The starting design is an antibody Fv that sits against a largely helical surface of its target, a transcriptional regulator. All structures are computer models, and all effects on binding are predicted from them rather than measured.

Target: MTANEQIIALVKPEYLKKIPKIFRKHATESTCKLIAREHVDLYKAFEDGEPTESQKQEMTDLINGIFEERMKKHKMM

Starting design: VH: QVQLQESGPGLVKPSQTLSLTCSFSGFSRPLSDMGVGWIRQPSGKGLEWLAYIDVNDNTEYNPSLKSRLTISKDTSKNQVSLKITSVTAADTAVYFCARSNWFAFDYWGQGTLVTVSS VL: DIQMTQSTSSLSASVGDRVTITCRASQRIGNDLAWYQQKPGKAVKLLIYYASRLGSGVPSRFSGSGSGTDYTLTISSLQQEDFATYFCQQKYSFPITFGQGTKLEIK

Backbone model:
């Protein structure tokens, strides 16, 4: 699995279901780009293929927080 | 102020290639963070989706025109391009570009008329 | 391909009227439906997305409803600026498809 595939797997399914199917890839990939730019060390742990349980939890909190903020901005929550 | 502006040739002869550009201005974020679609409208008719390019440059095309369409990004110029090969009178339309957010096409250009005529 | 059908191509109404425009999808689309407003000489405007969510800056007299295959746009009290053409659009699967449009004209 790629780093992005591992990171996207951490998103709550209910958030993804609220995004139109044809735009889900846009939403998930743009978020991974943001994480790669702004959280370089955490992203690198997923690229290297062996994130710790602490790093998995940190990434889970991060990506779901980004989705929550975006959902609220667009009145989907 | 954020704007999308379509630019095209106005008049194109049959069998030629139609080239369109969509220019993005007033943006604080780079085009590489956006999805972009092209939609057209023949005179007096409805809207027809043509193509979509996502943040990773993955492309989707309307299958009724797929072999004739090419969408691409030039991030250095903040432009998205559409080419349509082997045009006919049926390709006469107003052509729109539109930016997507996660949920919808939330900003559209005003459109540019392209007429295919001898 | 998912066909979107707006059974009414043209509709006449007066300022102050309640107007309902309908849209039917050829299969269930999971509320991945948007409504757009088109006026001559102006950019197309997003009104409604996810079947019922109001777009940014859109007046509250606009509302969307429906599920499955049947969707409606309602204008609760028609204003002079609402005379336009209205399109529904599905975003459930590629190819993206639109209804053929409903032109709302002054009576």

The prefixes H: and L: mark the heavy and light chains, each numbered sequentially, and target residues carry no prefix. In CDR-H3, H:Trp102 and H:Phe103 lie against a mostly nonpolar patch that includes Ile19, Phe67 and Met71. CDR-L3 covers Pro20 through Phe23, while CDR-L2 reaches Lys18 and Met76. CDR-H1 and CDR-H2 face a charged edge formed by Glu29, Lys33 and Arg37. Each trial is compared with the parent sequence, the best design up to that point.

Trial 1 changes L:Lys91 to Leu, and predicted affinity improves greatly over the parent sequence. Both side chains contact Pro20, Ile22 and Phe23, but with leucine the backbone also hydrogen-bonds to the backbone of Lys21 and Ile22. Leucine probably suits this nonpolar cluster because it fills the space without burying a charge. The mutation is carried forward.

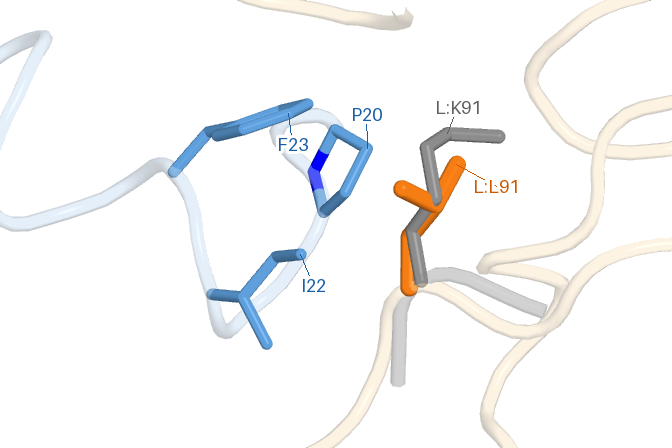
L:Lys91 to Leu beside Pro20, Ile22 and Phe23, with the old side chain in gray, the new one in orange and target residues in blue. Each close-up shows one of several predicted models, with close polar atoms joined by dashes; the description keeps to bonds found in a majority of the models.

In trial 2, L:Leu91 to Phe is predicted to weaken binding sharply. Phenylalanine meets the same nonpolar residues, but the backbone hydrogen bonds disappear and H:Phe105 loses contact with Phe23. The ring may be too bulky to let the two backbones approach, so hydrophobicity alone seems insufficient. Leucine stays.

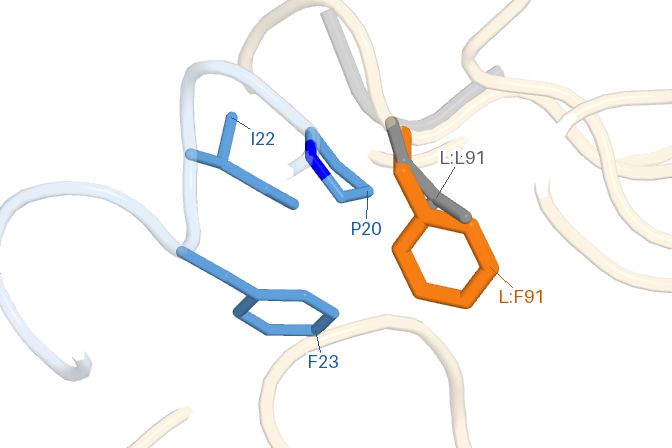
L:Leu91 to Phe beside Pro20, Ile22 and Phe23.

Against the parent sequence, H:Trp102 to Glu in trial 3 likely loses on modelled binding. Tryptophan spans Ile19, Ala27, Phe67 and Arg70. Glutamate forms a salt bridge with Arg70 and a hydrogen bond to Ser30, but no longer reaches Ile19 or Phe67. These polar interactions apparently do not repay the lost nonpolar contact, and tryptophan is kept.

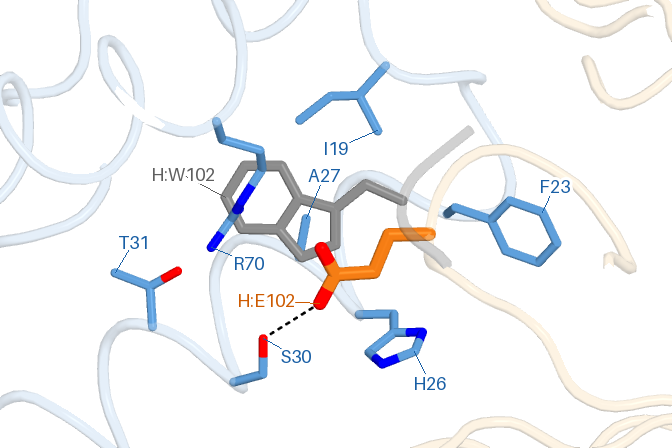
H:Trp102 to Glu among Ile19, His26, Ala27, Ser30 and Arg70.

For trial 4, H:Phe103 to Asn, the computed call is far worse. The phenyl ring touches Ile19, Pro20, Met71, His74 and Met76, whereas asparagine retains only Met76. Nearby, L:Tyr49 and L:Tyr50 also lose packing. A small polar side chain probably cannot bridge these two segments of the target, and the mutation is dropped.

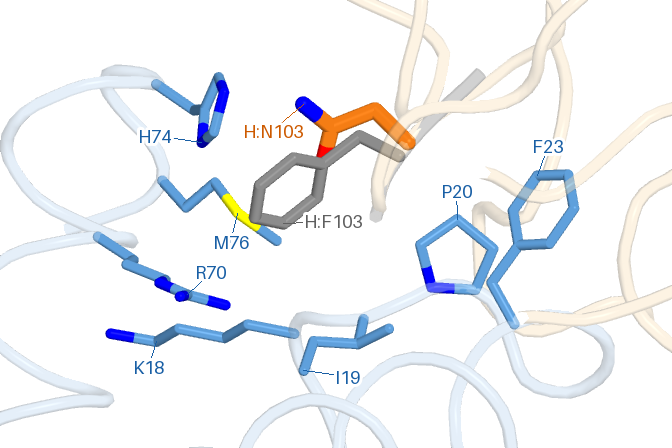
H:Phe103 to Asn among Ile19, Pro20, His74 and Met76.

Trial 5 changes L:Ile96 to Trp, and predicted affinity falls far below that of the parent sequence. Isoleucine rests against Ile22. The variant cannot be placed reliably on the target, so its contacts are unknown and crowding by the larger ring is only a possibility. Isoleucine stays.

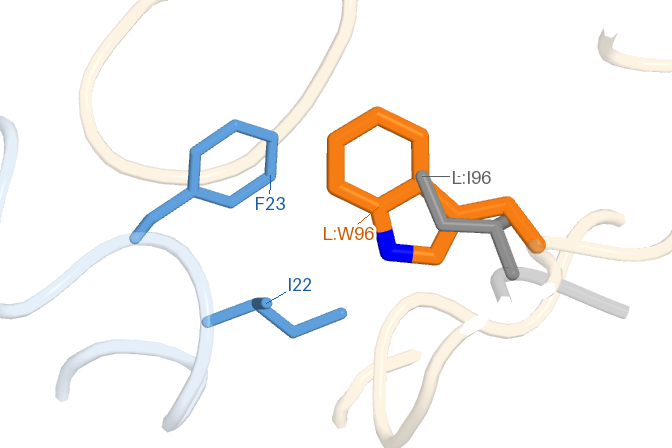
L:Ile96 to Trp near Ile22 and Phe23.

In trial 6, H:Ser100 to Val is predicted to strengthen binding. Both residues contact Phe23, and valine plausibly offers that ring a better nonpolar surface than a hydroxyl does. The gain comes despite the loss of backbone hydrogen bonds from H:Val55 to Lys33 and from L:Leu91 to Lys21. Valine is carried forward.

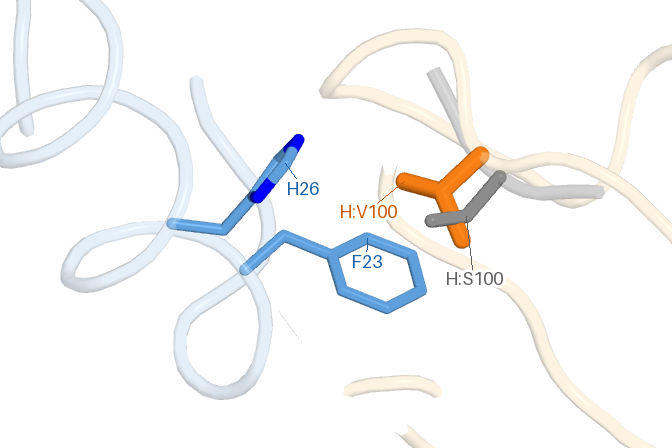
H:Ser100 to Val beside Phe23 and His26.

Trial 7 combines H:Val100 to Ser with L:Phe94 to Tyr, and the pair likely ties with the parent sequence on modelled binding. Serine still meets Phe23, tyrosine keeps the contact with Ile22, and the hydrogen bonds lost in trial 6 return. Since serine was the poorer residue before, tyrosine may be compensating, although its contacts do not show how. Neither mutation is kept.

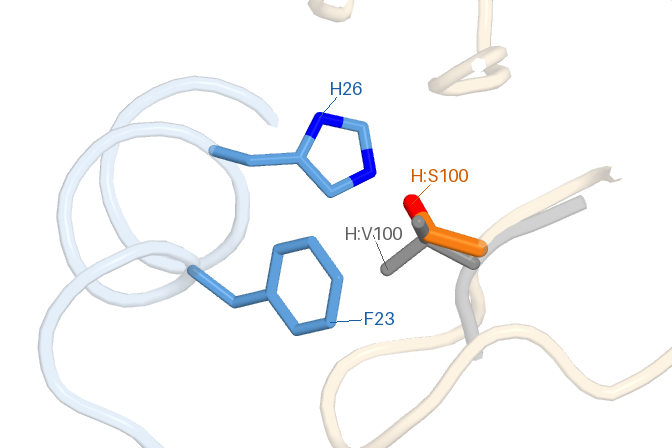
H:Val100 to Ser beside Phe23 and His26.

For trial 8, L:Tyr49 to Arg, the computed call is no appreciable difference. Arginine at this framework position still lies against His74 and hydrogen-bonds to its backbone, while giving up Met76. Preserving the His74 interaction may be enough to make the exchange neutral. The parent sequence is unchanged.

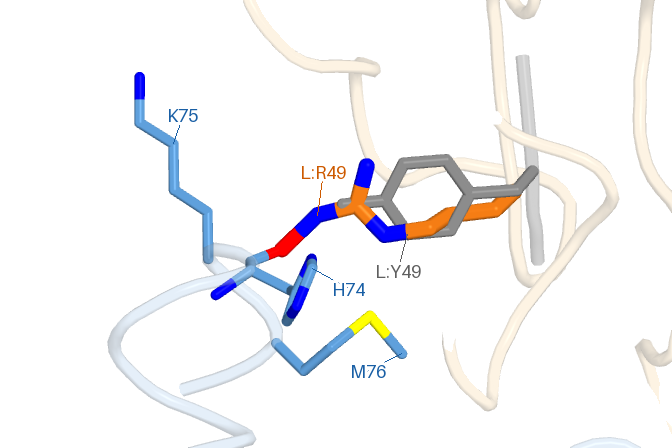
L:Tyr49 to Arg near His74, Lys75 and Met76.

Trial 9 changes H:Arg29 to Glu and H:Gly35 to Ala, and predicted affinity improves over the parent sequence. In CDR-H1, H:Arg29 sits close to the similarly charged Arg70, while the glutamate makes no lasting contact with the target. Alanine settles against His26, which glycine only grazes. Relief of repulsion, added packing or both could account for the gain, since neither mutation is tested alone. Both are carried forward.

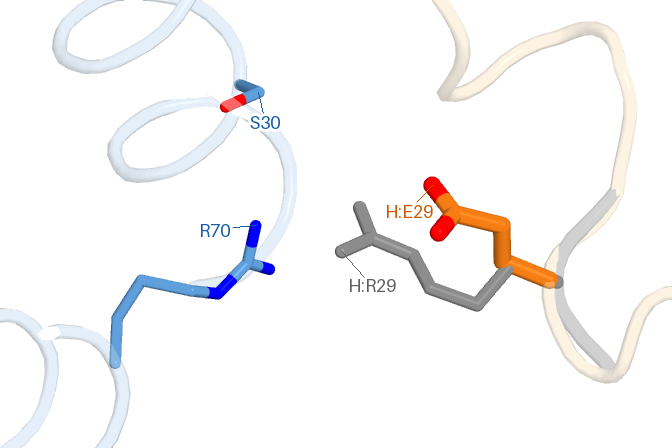
H:Arg29 to Glu with Ser30 and Arg70.

In trial 10, L:Ile96 to Val is predicted to leave binding about the same. The shorter side chain only brushes Ile22, where isoleucine makes fuller contact. Together with trial 5, this suggests that the position tolerates a small loss of volume much better than a large increase. Isoleucine is retained.

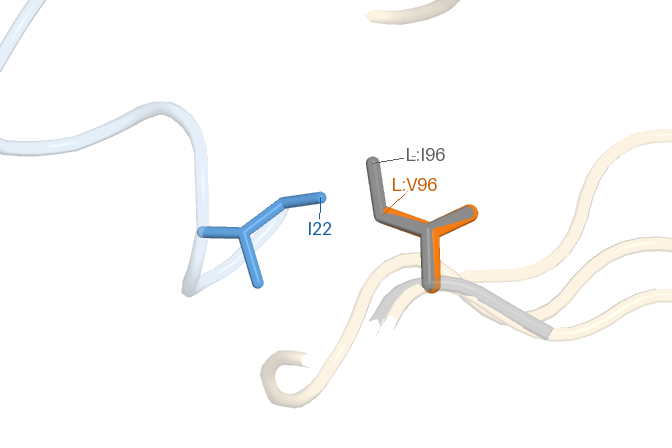
L:Ile96 to Val beside Ile22.

Against the parent sequence, H:Asp54 to Tyr in trial 11 likely loses on modelled binding. The CDR-H2 aspartate lies against His26, near the negative charge of Glu29. Tyrosine removes that repulsion but contacts Lys25 instead, and hydrogen bonds from H:Val55 to His26 and from H:Asn58 to Glu29 are lost. Disturbing this network seems to outweigh any electrostatic relief, and aspartate stays.

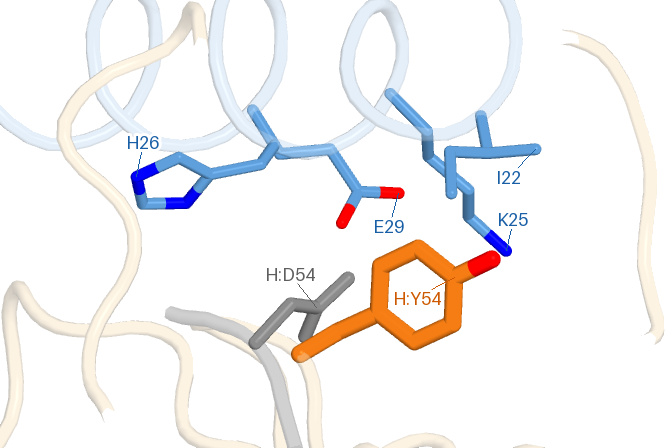
H:Asp54 to Tyr near Lys25, His26 and Glu29.

For trial 12, L:Tyr49 to Arg on the updated parent sequence, the computed call is again no appreciable difference. The hydrogen bond to the His74 backbone persists, while side-chain packing shifts from His74 to Met76. Elsewhere, L:Arg53 approaches the positive Lys18 and H:Phe103 leaves Pro20, with no evident net cost. The mutation is not adopted.

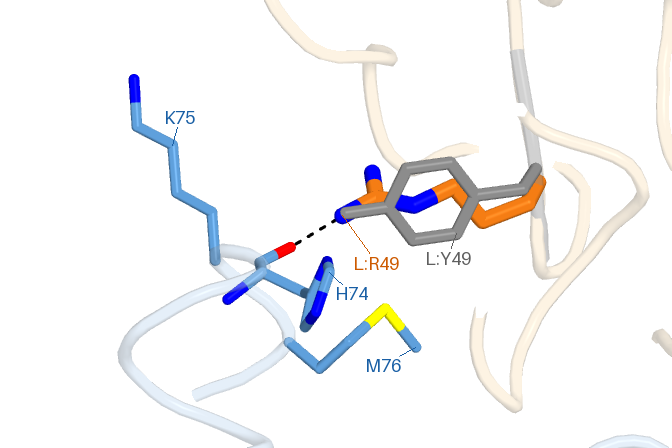
L:Tyr49 to Arg with His74, Lys75 and Met76.

Trial 13 changes L:Tyr49 to Asn and L:Tyr50 to Phe, and predicted affinity stays near that of the parent sequence. Asparagine gives up His74 and only skims Met76. Phenylalanine keeps Lys18 and Met76 and adds Lys17, while H:Asn101 gains a hydrogen bond to His74. These changes may cancel, or this edge may contribute little. Both tyrosines remain.

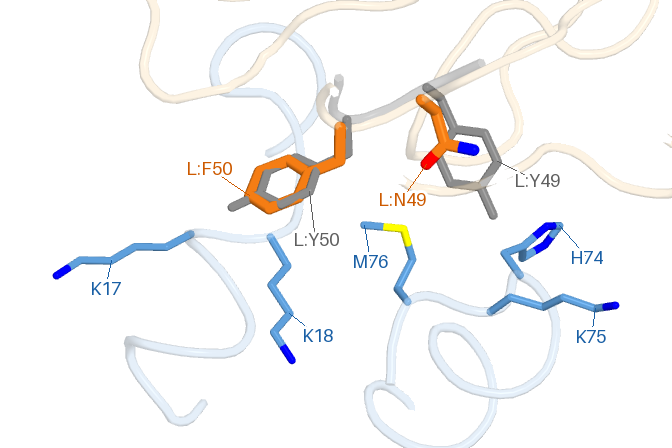
L:Tyr49 to Asn and L:Tyr50 to Phe near Lys17, Lys18, His74 and Met76.

In trial 14, H:Val55 to Asp together with H:Asn101 to Tyr is predicted to weaken binding. Valine lies across His26, Glu29 and Ser30, and aspartate, despite hydrogen bonds to His26 and Lys33, brings a negative charge next to Glu29. Tyrosine engages Arg70 in place of the asparagine's contact with His74. The salt bridge from H:Asp33 to Lys33 and the hydrogen bond from H:Asn58 to Glu29 both disappear. Repulsion is a plausible cause, but the two mutations cannot be separated, and both are dropped.

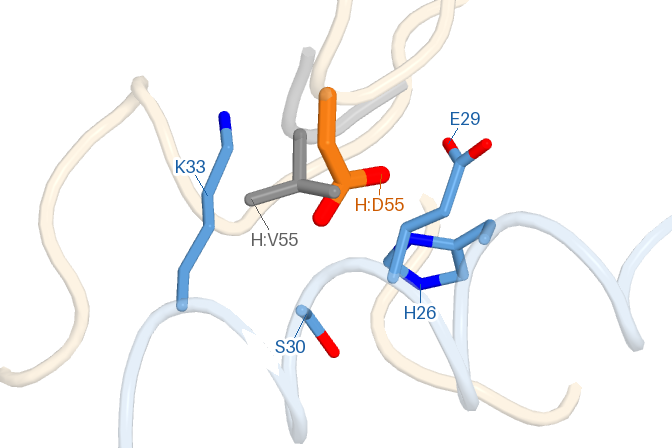
H:Val55 to Asp among His26, Glu29, Ser30 and Lys33.

Trial 15 combines H:Val100 to Glu with H:Trp102 to Lys, and the pair likely loses heavily to the parent sequence on modelled binding. Glutamate hydrogen-bonds to His26 but puts a charge against Phe23. Lysine abandons the tryptophan's contacts with Ile19, Ser30 and Phe67, and sits near the positive Arg70. Charges appear poorly suited to this nonpolar center, though the share of each mutation is unknown. Neither is kept.

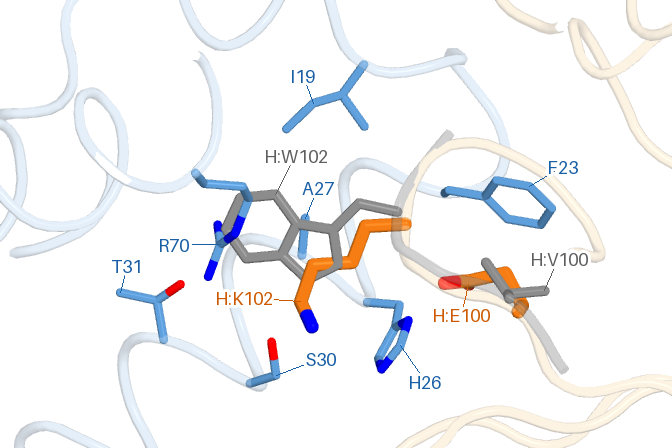
H:Val100 to Glu and H:Trp102 to Lys among Ile19, Phe23, His26, Ala27 and Arg70.

For trial 16, H:Phe105 to Ser, the computed call is no appreciable difference. The phenylalanine touches Phe23, whereas serine has no persistent partner on the target. H:Asn101 also parts from His74, and L:Leu91 from Lys21. The ring may be dispensable because H:Tyr52, H:Val100 and L:Leu91 already surround Phe23. The parent sequence is retained.

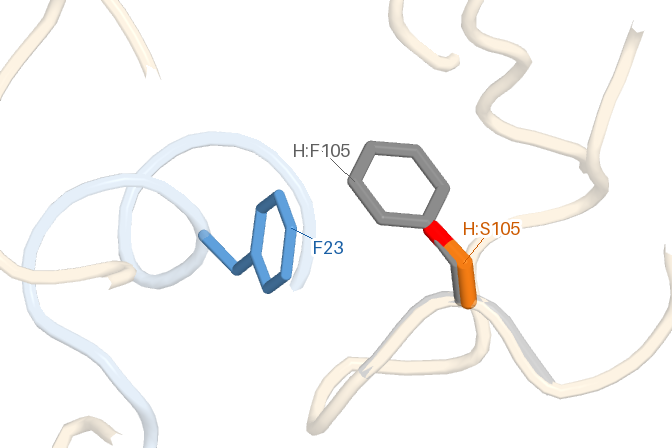
H:Phe105 to Ser near Phe23.

The best design overall comes from trial 9 and carries L:Lys91 to Leu, H:Ser100 to Val, H:Arg29 to Glu and H:Gly35 to Ala. Its interface is modelled with confidence, and it is predicted to bind far better than the starting design.

Final design: VH: QVQLQESGPGLVKPSQTLSLTCSFSGFSEPLSDMAVGWIRQPSGKGLEWLAYIDVNDNTEYNPSLKSRLTISKDTSKNQVSLKITSVTAADTAVYFCARVNWFAFDYWGQGTLVTVSS VL: DIQMTQSTSSLSASVGDRVTITCRASQRIGNDLAWYQQKPGKAVKLLIYYASRLGSGVPSRFSGSGSGTDYTLTISSLQQEDFATYFCQQLYSFPITFGQGTKLEIK

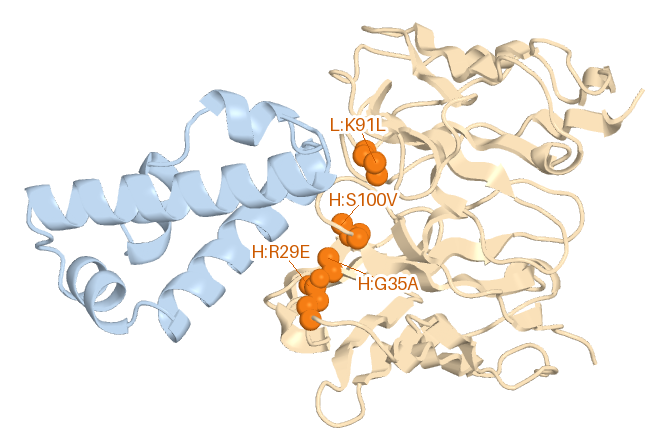
The whole final complex, with the target in pale blue, the binder in pale orange and the side chains that differ from the start as orange spheres.

The predictions favor a binder that covers the target's nonpolar center with uncharged side chains of fitting size. That means large aromatics, as in H:Trp102 and H:Phe103, for the surface around Ile19, Phe67 and Met71, and aliphatic residues, as in L:Leu91 and H:Val100, for the cluster of Pro20, Ile22 and Phe23. At the polar edge, they favor keeping H:Asp54 and H:Val55 with the surrounding hydrogen bonds to His26 and Glu29, along with H:Glu29 and H:Ala35 as a pair. L:Tyr49, L:Tyr50 and H:Phe105 appear more tolerant of change. The predictions argue against charged or small polar replacements in the center, against bulky rings in place of L:Leu91, L:Ile96 or H:Asp54 and, more tentatively, against adding like charges beside Glu29 or Arg70.